Designing a minibinder for a MerR family protein

The target is a MerR family DNA-binding protein from Actinomycetota.

Target sequence: MRIGDLAAHAGVTAKTVRYYESIGLMEEAPRHANGYRDYGDDALAQLRFIRDSQAAGLSLAETGEILAMKRAGESTCQHTRALLERRLEDIERQIDSLLAAKAELLAMHARAETLDPVACTDPARCQVIEAGRADHHGAHVHGSGPALLGSTIPMRVGA

Starting binder: DNREELLKEIASYMKDIKLFSAQYNILAEKIERGEATPEEIKEYKFVGELIKSLAEDLIESIEELLQ

Folding the sequences together gives this model.
Amino acid sequence: MRIGDLAAHAGVTAKTVRYYESIGLMEEAPRHANGYRDYGDDALAQLRFIRDSQAAGLSLAETGEILAMKRAGESTCQHTRALLERRLEDIERQIDSLLAAKAELLAMHARAETLDPVACTDPARCQVIEAGRADHHGAHVHGSGPALLGSTIPMRVGA
Amino acid sequence: DNREELLKEIASYMKDIKLFSAQYNILAEKIERGEATPEEIKEYKFVGELIKSLAEDLIESIEELLQ
């Protein structure tokens, strides 16, 4: 089959197939007399394997290691298991990060339900998003703000 | 005209960009943790170049669609 048909069957672009060939992950198919490359069923199976490995989160270097072991007749099961265990650890970290983000969003939503709209008058500040970072009491402003040179003015406590 | 073919090409480029972008992020995390091999660091560069090239083709297809 031609490169376009191969790519379509594997759900990739022809540019992606040529990229895999250019880095030695796939062998280049021989050219026909008419100048077209002719890809067989082995090329399609290899391309699907590369795509499945990428979808599982393996690097192309890791995928190449498994393919090299297969070509050498070596058992791949122990090596592949170790790679998948590392990917599962990465996925667990991603789940933890998403759960933390969900908790923060729930906190923002709860604040939005209780805020008085009249209190949201500063166009430079979103009170819902920024409320969790406020060290406010109406006393002092510092950090990225002005230097204390202007702080010789007595601060009013409350109003 | 070629509208349906352009839409299929655009979808194909978007699918590849999505996959390689996910891989790019995984490689970036490995590099930040000091866990990337020399081959994976080299891969990071090449995947970035591929994403750029796919994005250029995507933009060309979108421009053709808008004509």
């Amino acid at each position: 089959m031609r490169i376009g048909d191969l790519a379509a069957h594997a759900g990739v672009t022809a540019k992606t197939v040529r990229y895999y060939e250019s880095i030695g992950l796939m062998e280049e198919a021989p050219r026909h007399a008419n100048g077209y490359r002719d890809y067989g069923d082995d090329a399609l199976a290899q391309l699907r394997f590369i795509r499945d490995s990428q979808a599982a989160g393996l690097s192309l270097a890791e995928t190449g290691e498994i393919l090299a072991m297969k070509r050498a007749g070596e058992s791949t099961c122990q090596h592949t298991r170790a790679l998948l265990e590392r990917r599962l650890e990465d996925i667990e970290r991603q789940i933890d990060s998403l759960l933390a983000a969900k908790a923060e969003l729930l906190a923002m939503h709860a604040r939005a339900e209780t805020l008085d709209p009249v209190a949201c008058t500063d166009p430079a500040r979103c009170q819902v998003i920024e409320a969790g970072r406020a060290d406010h009491h109406g006393a002092h402003v510092h950090g990225s703000g002005p230097a204390l040179l202007g702080s010789t003015i007595p601060m009013r406590v409350g109003a | 005209d070629n509208r349906e073919e352009l839409l299929k090409e655009i979808a194909s480029y978007m699918k590849d960009i999505k996959l390689f972008s996910a891989q790019y992020n995984i490689l970036a995390e490995k590099i930040e943790r000091g866990e990337a091999t020399p081959e994976e660091i080299k891969e990071y560069k090449f995947v970035g170049e591929l994403i750029k090239s796919l994005a250029e083709d995507l933009i060309e297809s979108i421009e053709e669609l808008l004509q």

All structures and binding changes here are predictions from a computational model, not measurements.

1. Q: Does the binder swap Glu40Arg make association with the target less stable? A: Yes, association is predicted to become less stable. Glu40, in the binder's second helix, rests against target Ser59 and hydrogen-bonds to it. Arginine removes a like-charge pairing with target Glu62, but gives up Ser59 and only grazes target Ala61, while nearby contacts rearrange. The fit around Ser59 seems to matter more than relieving the repulsion. The starting design remains the reference, the best so far and the basis for the next candidate.

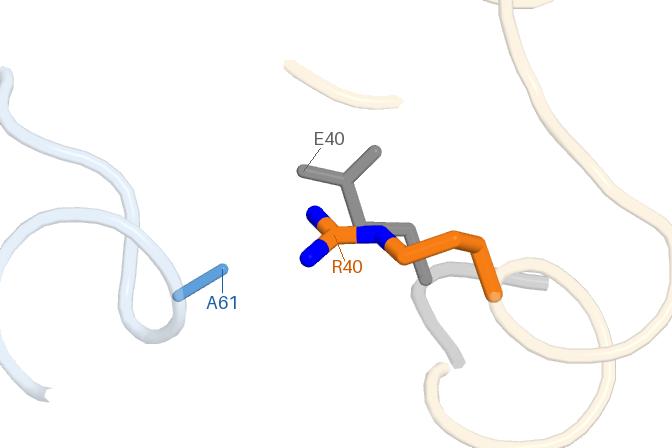
Glu40Arg near target Ala61, with the old binder laid onto the new pose, the old side chain gray, the new one orange and the target blue. In every panel, a dashed line is a polar contact in that particular model; a bond that most other predictions lack is treated as absent in the text.

2. Q: Is binding diminished in the Asp16Gln variant? A: Yes, predicted binding is greatly diminished. Asp16, in the first helix, lies against target Val12 and Thr13, hydrogen-bonding to the Thr13 backbone and the side chains of target Thr13 and Thr16. With glutamine, the model cannot place the binder reliably. A short, charged acceptor probably suits this cluster of donors better than a longer, neutral amide. Asp16 stays.

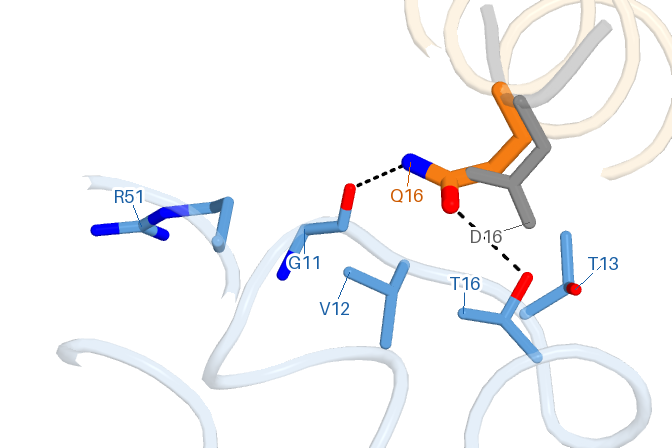
Asp16Gln beside target Val12, Thr13 and Thr16.

3. Q: Should I expect Leu50His to boost binding? A: Yes, a boost is predicted. Leu50, in the second helix, sits against target Lys15 and Tyr19. Histidine keeps those neighbours and adds a hydrogen bond to target Thr16, though binder Phe46 eases away from Tyr19. The gain plausibly comes from a ring that can both fill the space and engage a hydroxyl. This candidate becomes the reference.

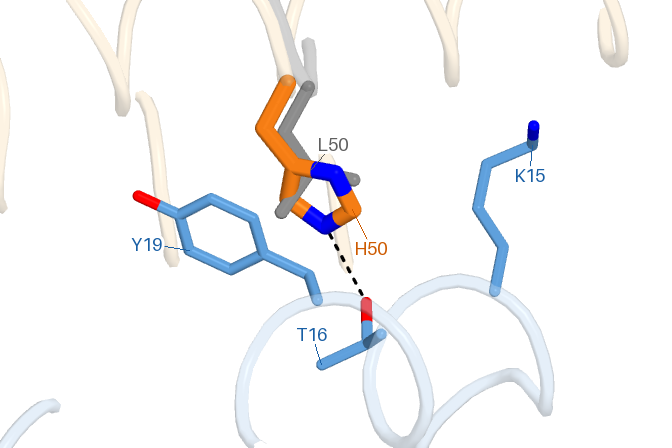
Leu50His with target Lys15, Thr16 and Tyr19.

4. Q: Any binding penalty from Lys30Arg? A: None is predicted, and no bonus either. Lys30, in the first helix, forms a salt bridge with target Glu62. Arginine keeps it, bridges to target Asp90 as well and leans on the like-charged target Arg86. Binder Glu35 and Glu40 also engage Arg86, while binder Gln23 moves its hydrogen bond from target Gln54 to the target Leu58 backbone. The richer network brings no clear gain, so the reference is unchanged.

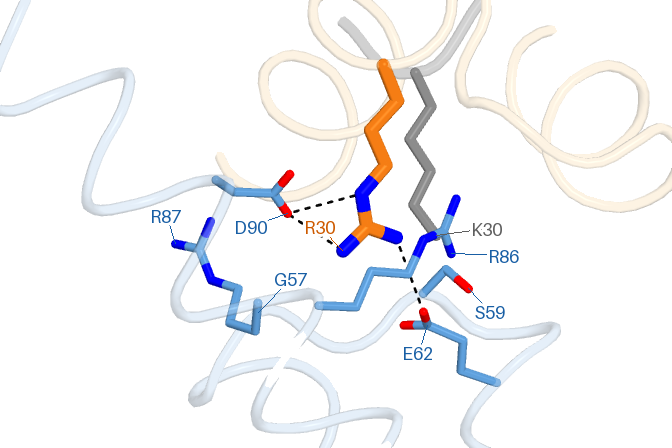
Lys30Arg among target Glu62, Arg86 and Asp90.

5. Q: How does Ser53Asp alter the way the binder recognises the target? A: Predicted recognition is essentially unchanged. Ser53, in the second helix, hydrogen-bonds to target Lys15, whereas aspartate makes only glancing contact. Attraction between the opposite charges may offset the lost bond, or that bond may contribute little. The reference keeps serine.

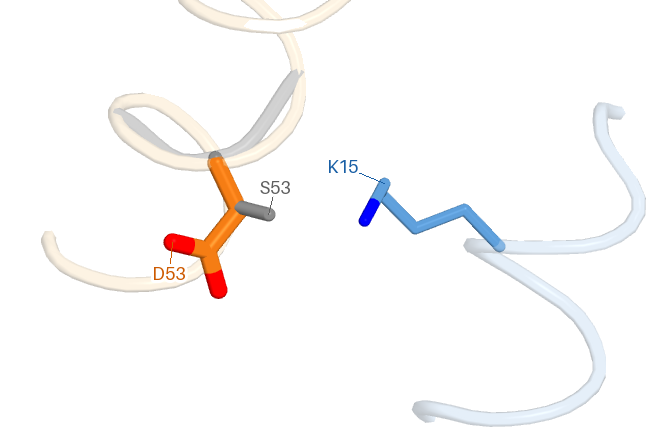
Ser53Asp next to target Lys15.

6. Q: Does Glu32Lys make the association less stable? A: No, computed stability is about the same. Neither residue keeps up any contact with the target from this first-helix position, which probably explains why even a charge reversal is tolerated. The swap is not carried forward.

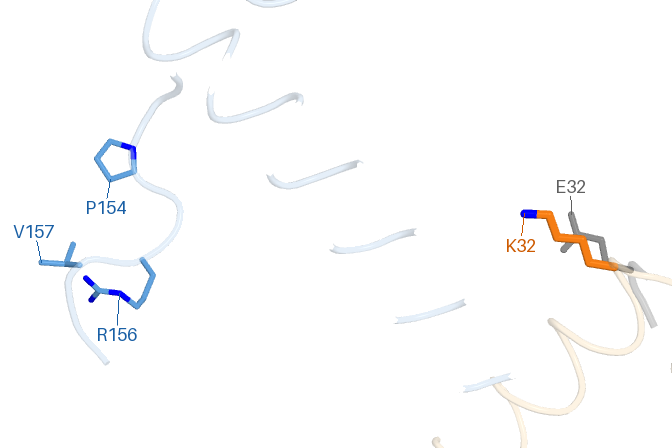
Glu32Lys with target Pro154, Arg156 and Val157.

7. Q: Is binding diminished in the candidate combining Leu19Asn, Gln23Val and Asp57Thr? A: Yes, modelled binding is diminished. In the first helix, Leu19 covers target Gln54 and Ala55, while asparagine scarcely reaches Gln54. Valine at 23 still meets Gln54 but lacks glutamine's hydrogen bond to it and its contact with target Leu60. In the second helix, threonine forfeits the salt bridge from Asp57 to target Lys15. Lost packing and lost charge pairing could both contribute, and no swap can be singled out. The reference stands.

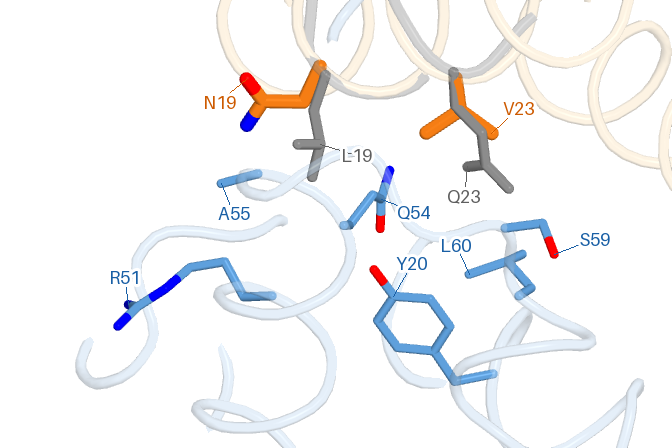
Gln23Val and Leu19Asn near target Gln54, Ala55 and Leu60.

8. Q: Should I expect Asp16Pro, Phe20Leu and Glu43Asp together to boost binding? A: No, expect a steep decline. The model finds no dependable bound arrangement, so only the old contacts offer clues. Proline removes the Asp16 carboxylate and may distort the first helix. Leucine replaces a ring in that helix which nestles among target Thr16, Tyr19, Tyr20 and Gln54. Aspartate shortens the second-helix side chain that hydrogen-bonds to the backbone of target Leu60 and Ala61. Any of these could be costly, and none is kept.

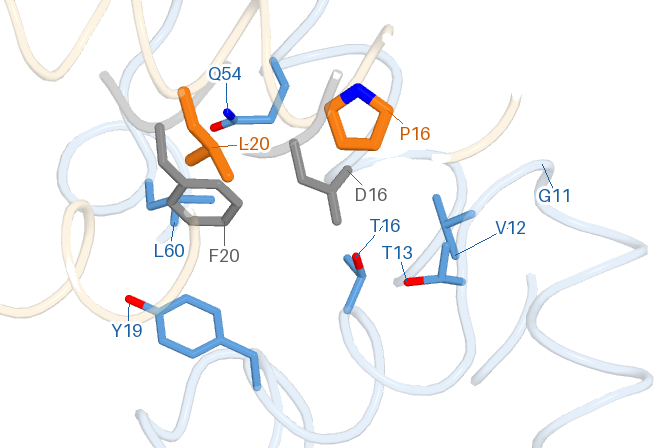
Phe20Leu and Asp16Pro with target Thr13, Thr16, Tyr19 and Gln54.

9. Q: Any binding penalty from Leu19Met? A: The prediction shows neither penalty nor bonus. Leucine touches target Gln54 and Ala55, and methionine retains only Gln54. A flexible nonpolar chain appears to be an adequate substitute, suggesting that the Ala55 contact is dispensable. The reference retains Leu19.

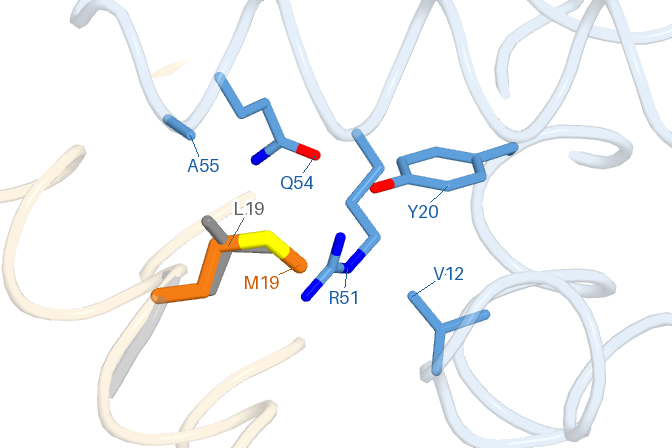
Leu19Met beside target Gln54 and Ala55.

10. Q: How does Glu35Thr alter recognition of the target? A: Recognition is much the same in the model. Glu35, in the loop between the binder's helices, only brushes target Arg86 and Arg93, and threonine has no lasting partner. There seems to be little to lose here in this reference, which stays as it is.

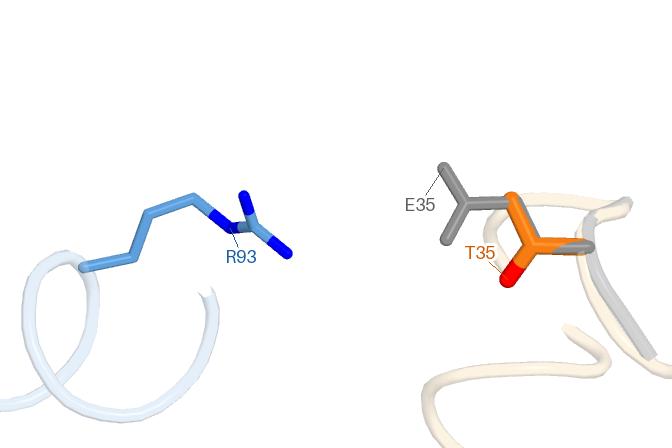
Glu35Thr with target Arg93.

11. Q: Does Tyr13Thr make the association less stable? A: No, predicted stability is about the same. Binder Tyr13, in the first helix, lies against target Thr13, and the smaller replacement hardly reaches it. The ring's contact therefore looks like a minor contribution. The swap is not adopted.

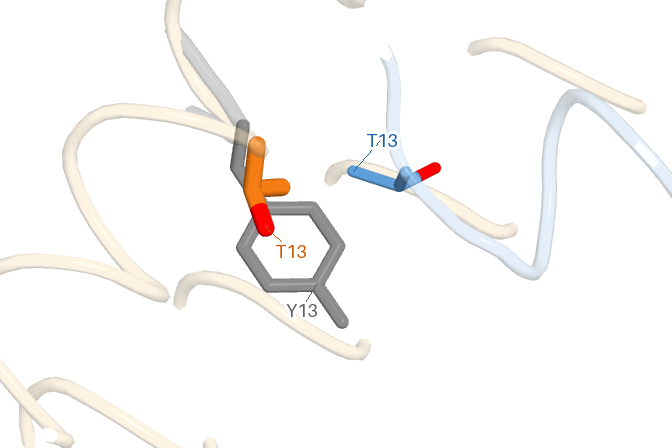
The binder swap Tyr13Thr beside the target's Thr13.

12. Q: Is binding diminished with Leu27Tyr, Arg33Glu and Leu54Met? A: Yes, it is predicted to be diminished. In the first helix, tyrosine at 27 turns a faint contact with target Ser59 into a fuller one, but glutamate at 33 abandons arginine's salt bridge to target Asp90 and its contact with target Arg93. In the second helix, methionine meets target Lys15 as Leu54 does. Binder Gln23 also leaves target Gln54, and binder Ile26 leaves target Arg87. The charge reversal or these wider shifts could be responsible. The reference is retained.

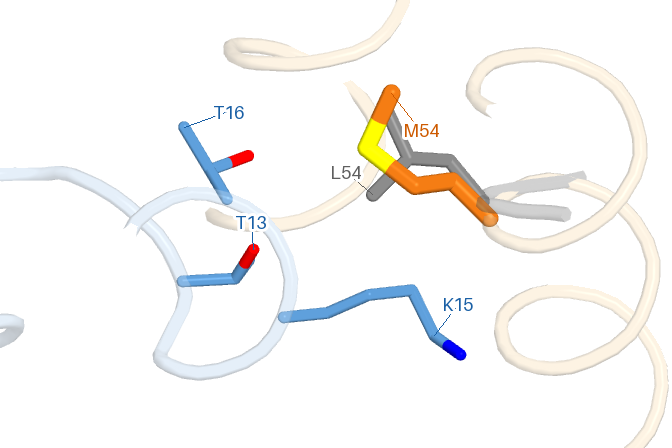
Leu54Met near target Thr13, Lys15 and Thr16.

13. Q: Should I expect a boost from Glu40Val, Glu43Phe and Tyr44Leu? A: No, a large decline is predicted. All lie in the second helix. Valine loses Glu40's hydrogen bond to target Ser59. Phenylalanine rests on target Leu60 and Ala61 but cannot accept their backbone hydrogen bonds as Glu43 does. Position 44 has no regular target partner either way. This patch apparently needs polar acceptors more than hydrophobic bulk, although the effects cannot be separated. The candidate is set aside.

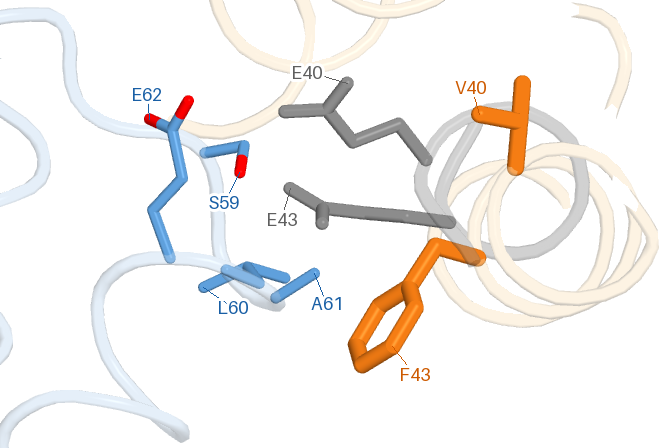
Glu43Phe and Glu40Val with target Ser59, Leu60, Ala61 and Glu62.

14. Q: Any binding penalty from Ala28Trp, Glu29His and His50Val? A: Yes, a large predicted penalty. In the first helix, position 28 stays clear of the interface and position 29 stays at its fringe, near target Gln94. Valine at 50 keeps target Tyr19 but loses target Lys15 and Thr16, hydrogen bond included. Binder Phe46 gains contacts, while binder Phe20 parts from Tyr19 and binder Glu40 from target Ser59. Losing histidine is a plausible cause, given candidate 3, but is not isolated here. The reference holds.

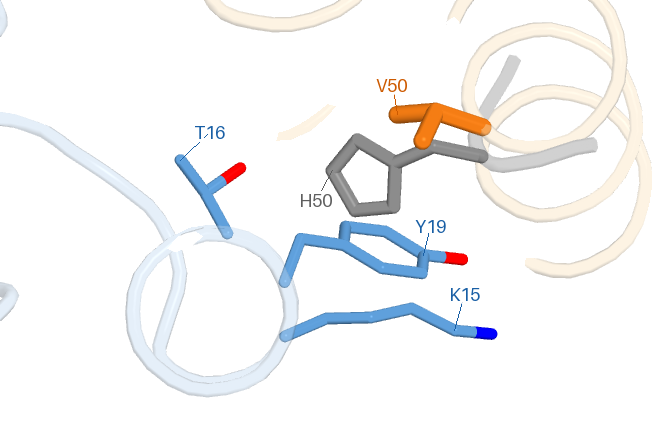
His50Val with target Lys15, Thr16 and Tyr19.

15. Q: How does Phe46Ile alter recognition? A: Predicted recognition worsens. In the second helix, isoleucine sits more fully against target Tyr19 than phenylalanine does. Farther away, however, binder Lys30 and Arg33 lose their salt bridges to target Glu62 and Asp90. The branched side chain may shift the binder enough to trade those pairings for a local contact. The swap is dropped.

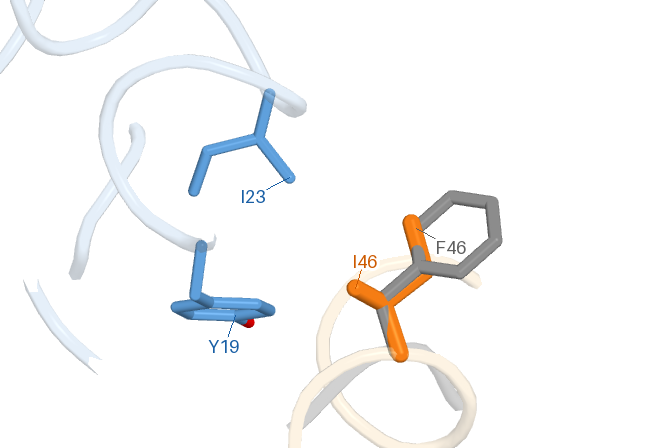
Phe46Ile beside target Tyr19 and Ile23.

16. Q: Do Gln23Asn, Lys30Arg and Phe46Gly make the association less stable? A: No, association is predicted to become more stable. Asparagine at 23 still touches target Gln54, without glutamine's hydrogen bond or its contact with target Leu60. Arg30 bridges to target Asp90 as well as Glu62, and binder Glu35 and Glu40 engage target Arg86. With the Phe46 ring gone, the binder backbone at Gly46 and Val47 hydrogen-bonds to target Tyr19, perhaps because the tyrosine can approach more closely. Lys30Arg alone is neutral, so the gain seems to need at least one of its companions. This candidate becomes the reference.

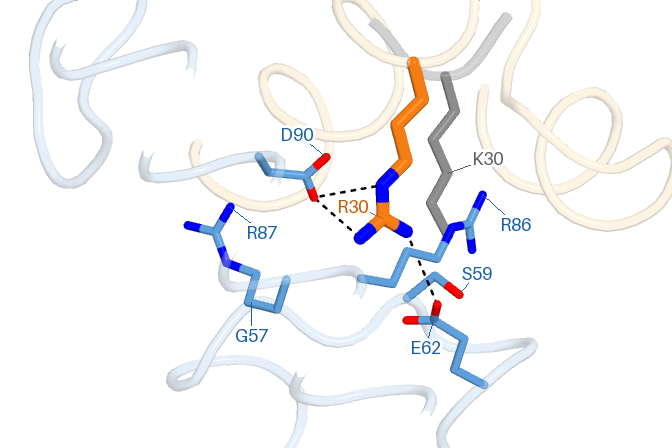
Lys30Arg with target Glu62, Arg86, Arg87 and Asp90.

The best design overall is candidate 16, which carries Gln23Asn, Lys30Arg, Phe46Gly and Leu50His and is predicted to bind far better than the start.

Final binder: DNREELLKEIASYMKDIKLFSANYNILAERIERGEATPEEIKEYKGVGEHIKSLAEDLIESIEELLQ

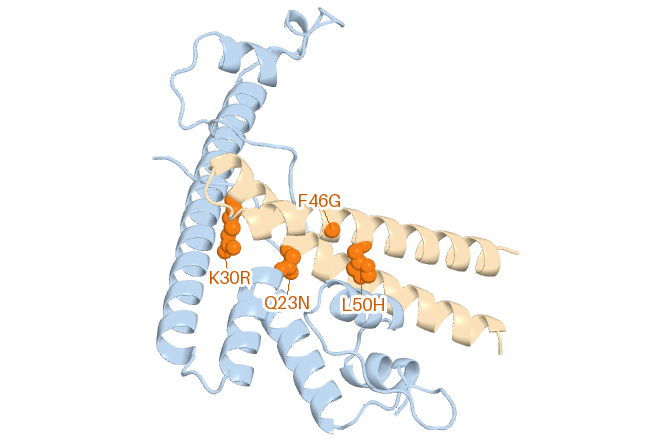
The whole final complex, with the target pale blue, the binder pale orange and the side chains that differ from the start as orange spheres.

The predictions favor a binder that brings well-placed polar groups to this target's backbone and hydroxyls. The clearest cases are aspartate at binder position 16, facing target Thr13 and Thr16, and histidine at 50, which combines packing with a bond to Thr16. Glutamates at 40 and 43 suit the target stretch from Ser59 to Ala61. Phenylalanine at 20 and leucine or methionine at 19 supply nonpolar packing near target Gln54, and aspartate at 57 pairs with target Lys15, although positions 20, 43 and 57 are tested only in combined swaps.

The model also favors asparagine at 23, arginine at 30 and glycine at 46 as a set, with the arginine reaching target Glu62 and Asp90 and the glycine leaving room for target Tyr19. Binder positions 13, 32, 35 and 53 tolerate the swaps tried without predicted benefit. The changes it disfavors are glutamine at 16, arginine at 40, isoleucine at 46 and combinations that put hydrophobic side chains in place of the hydrogen-bonding ones at 40, 43 or 50.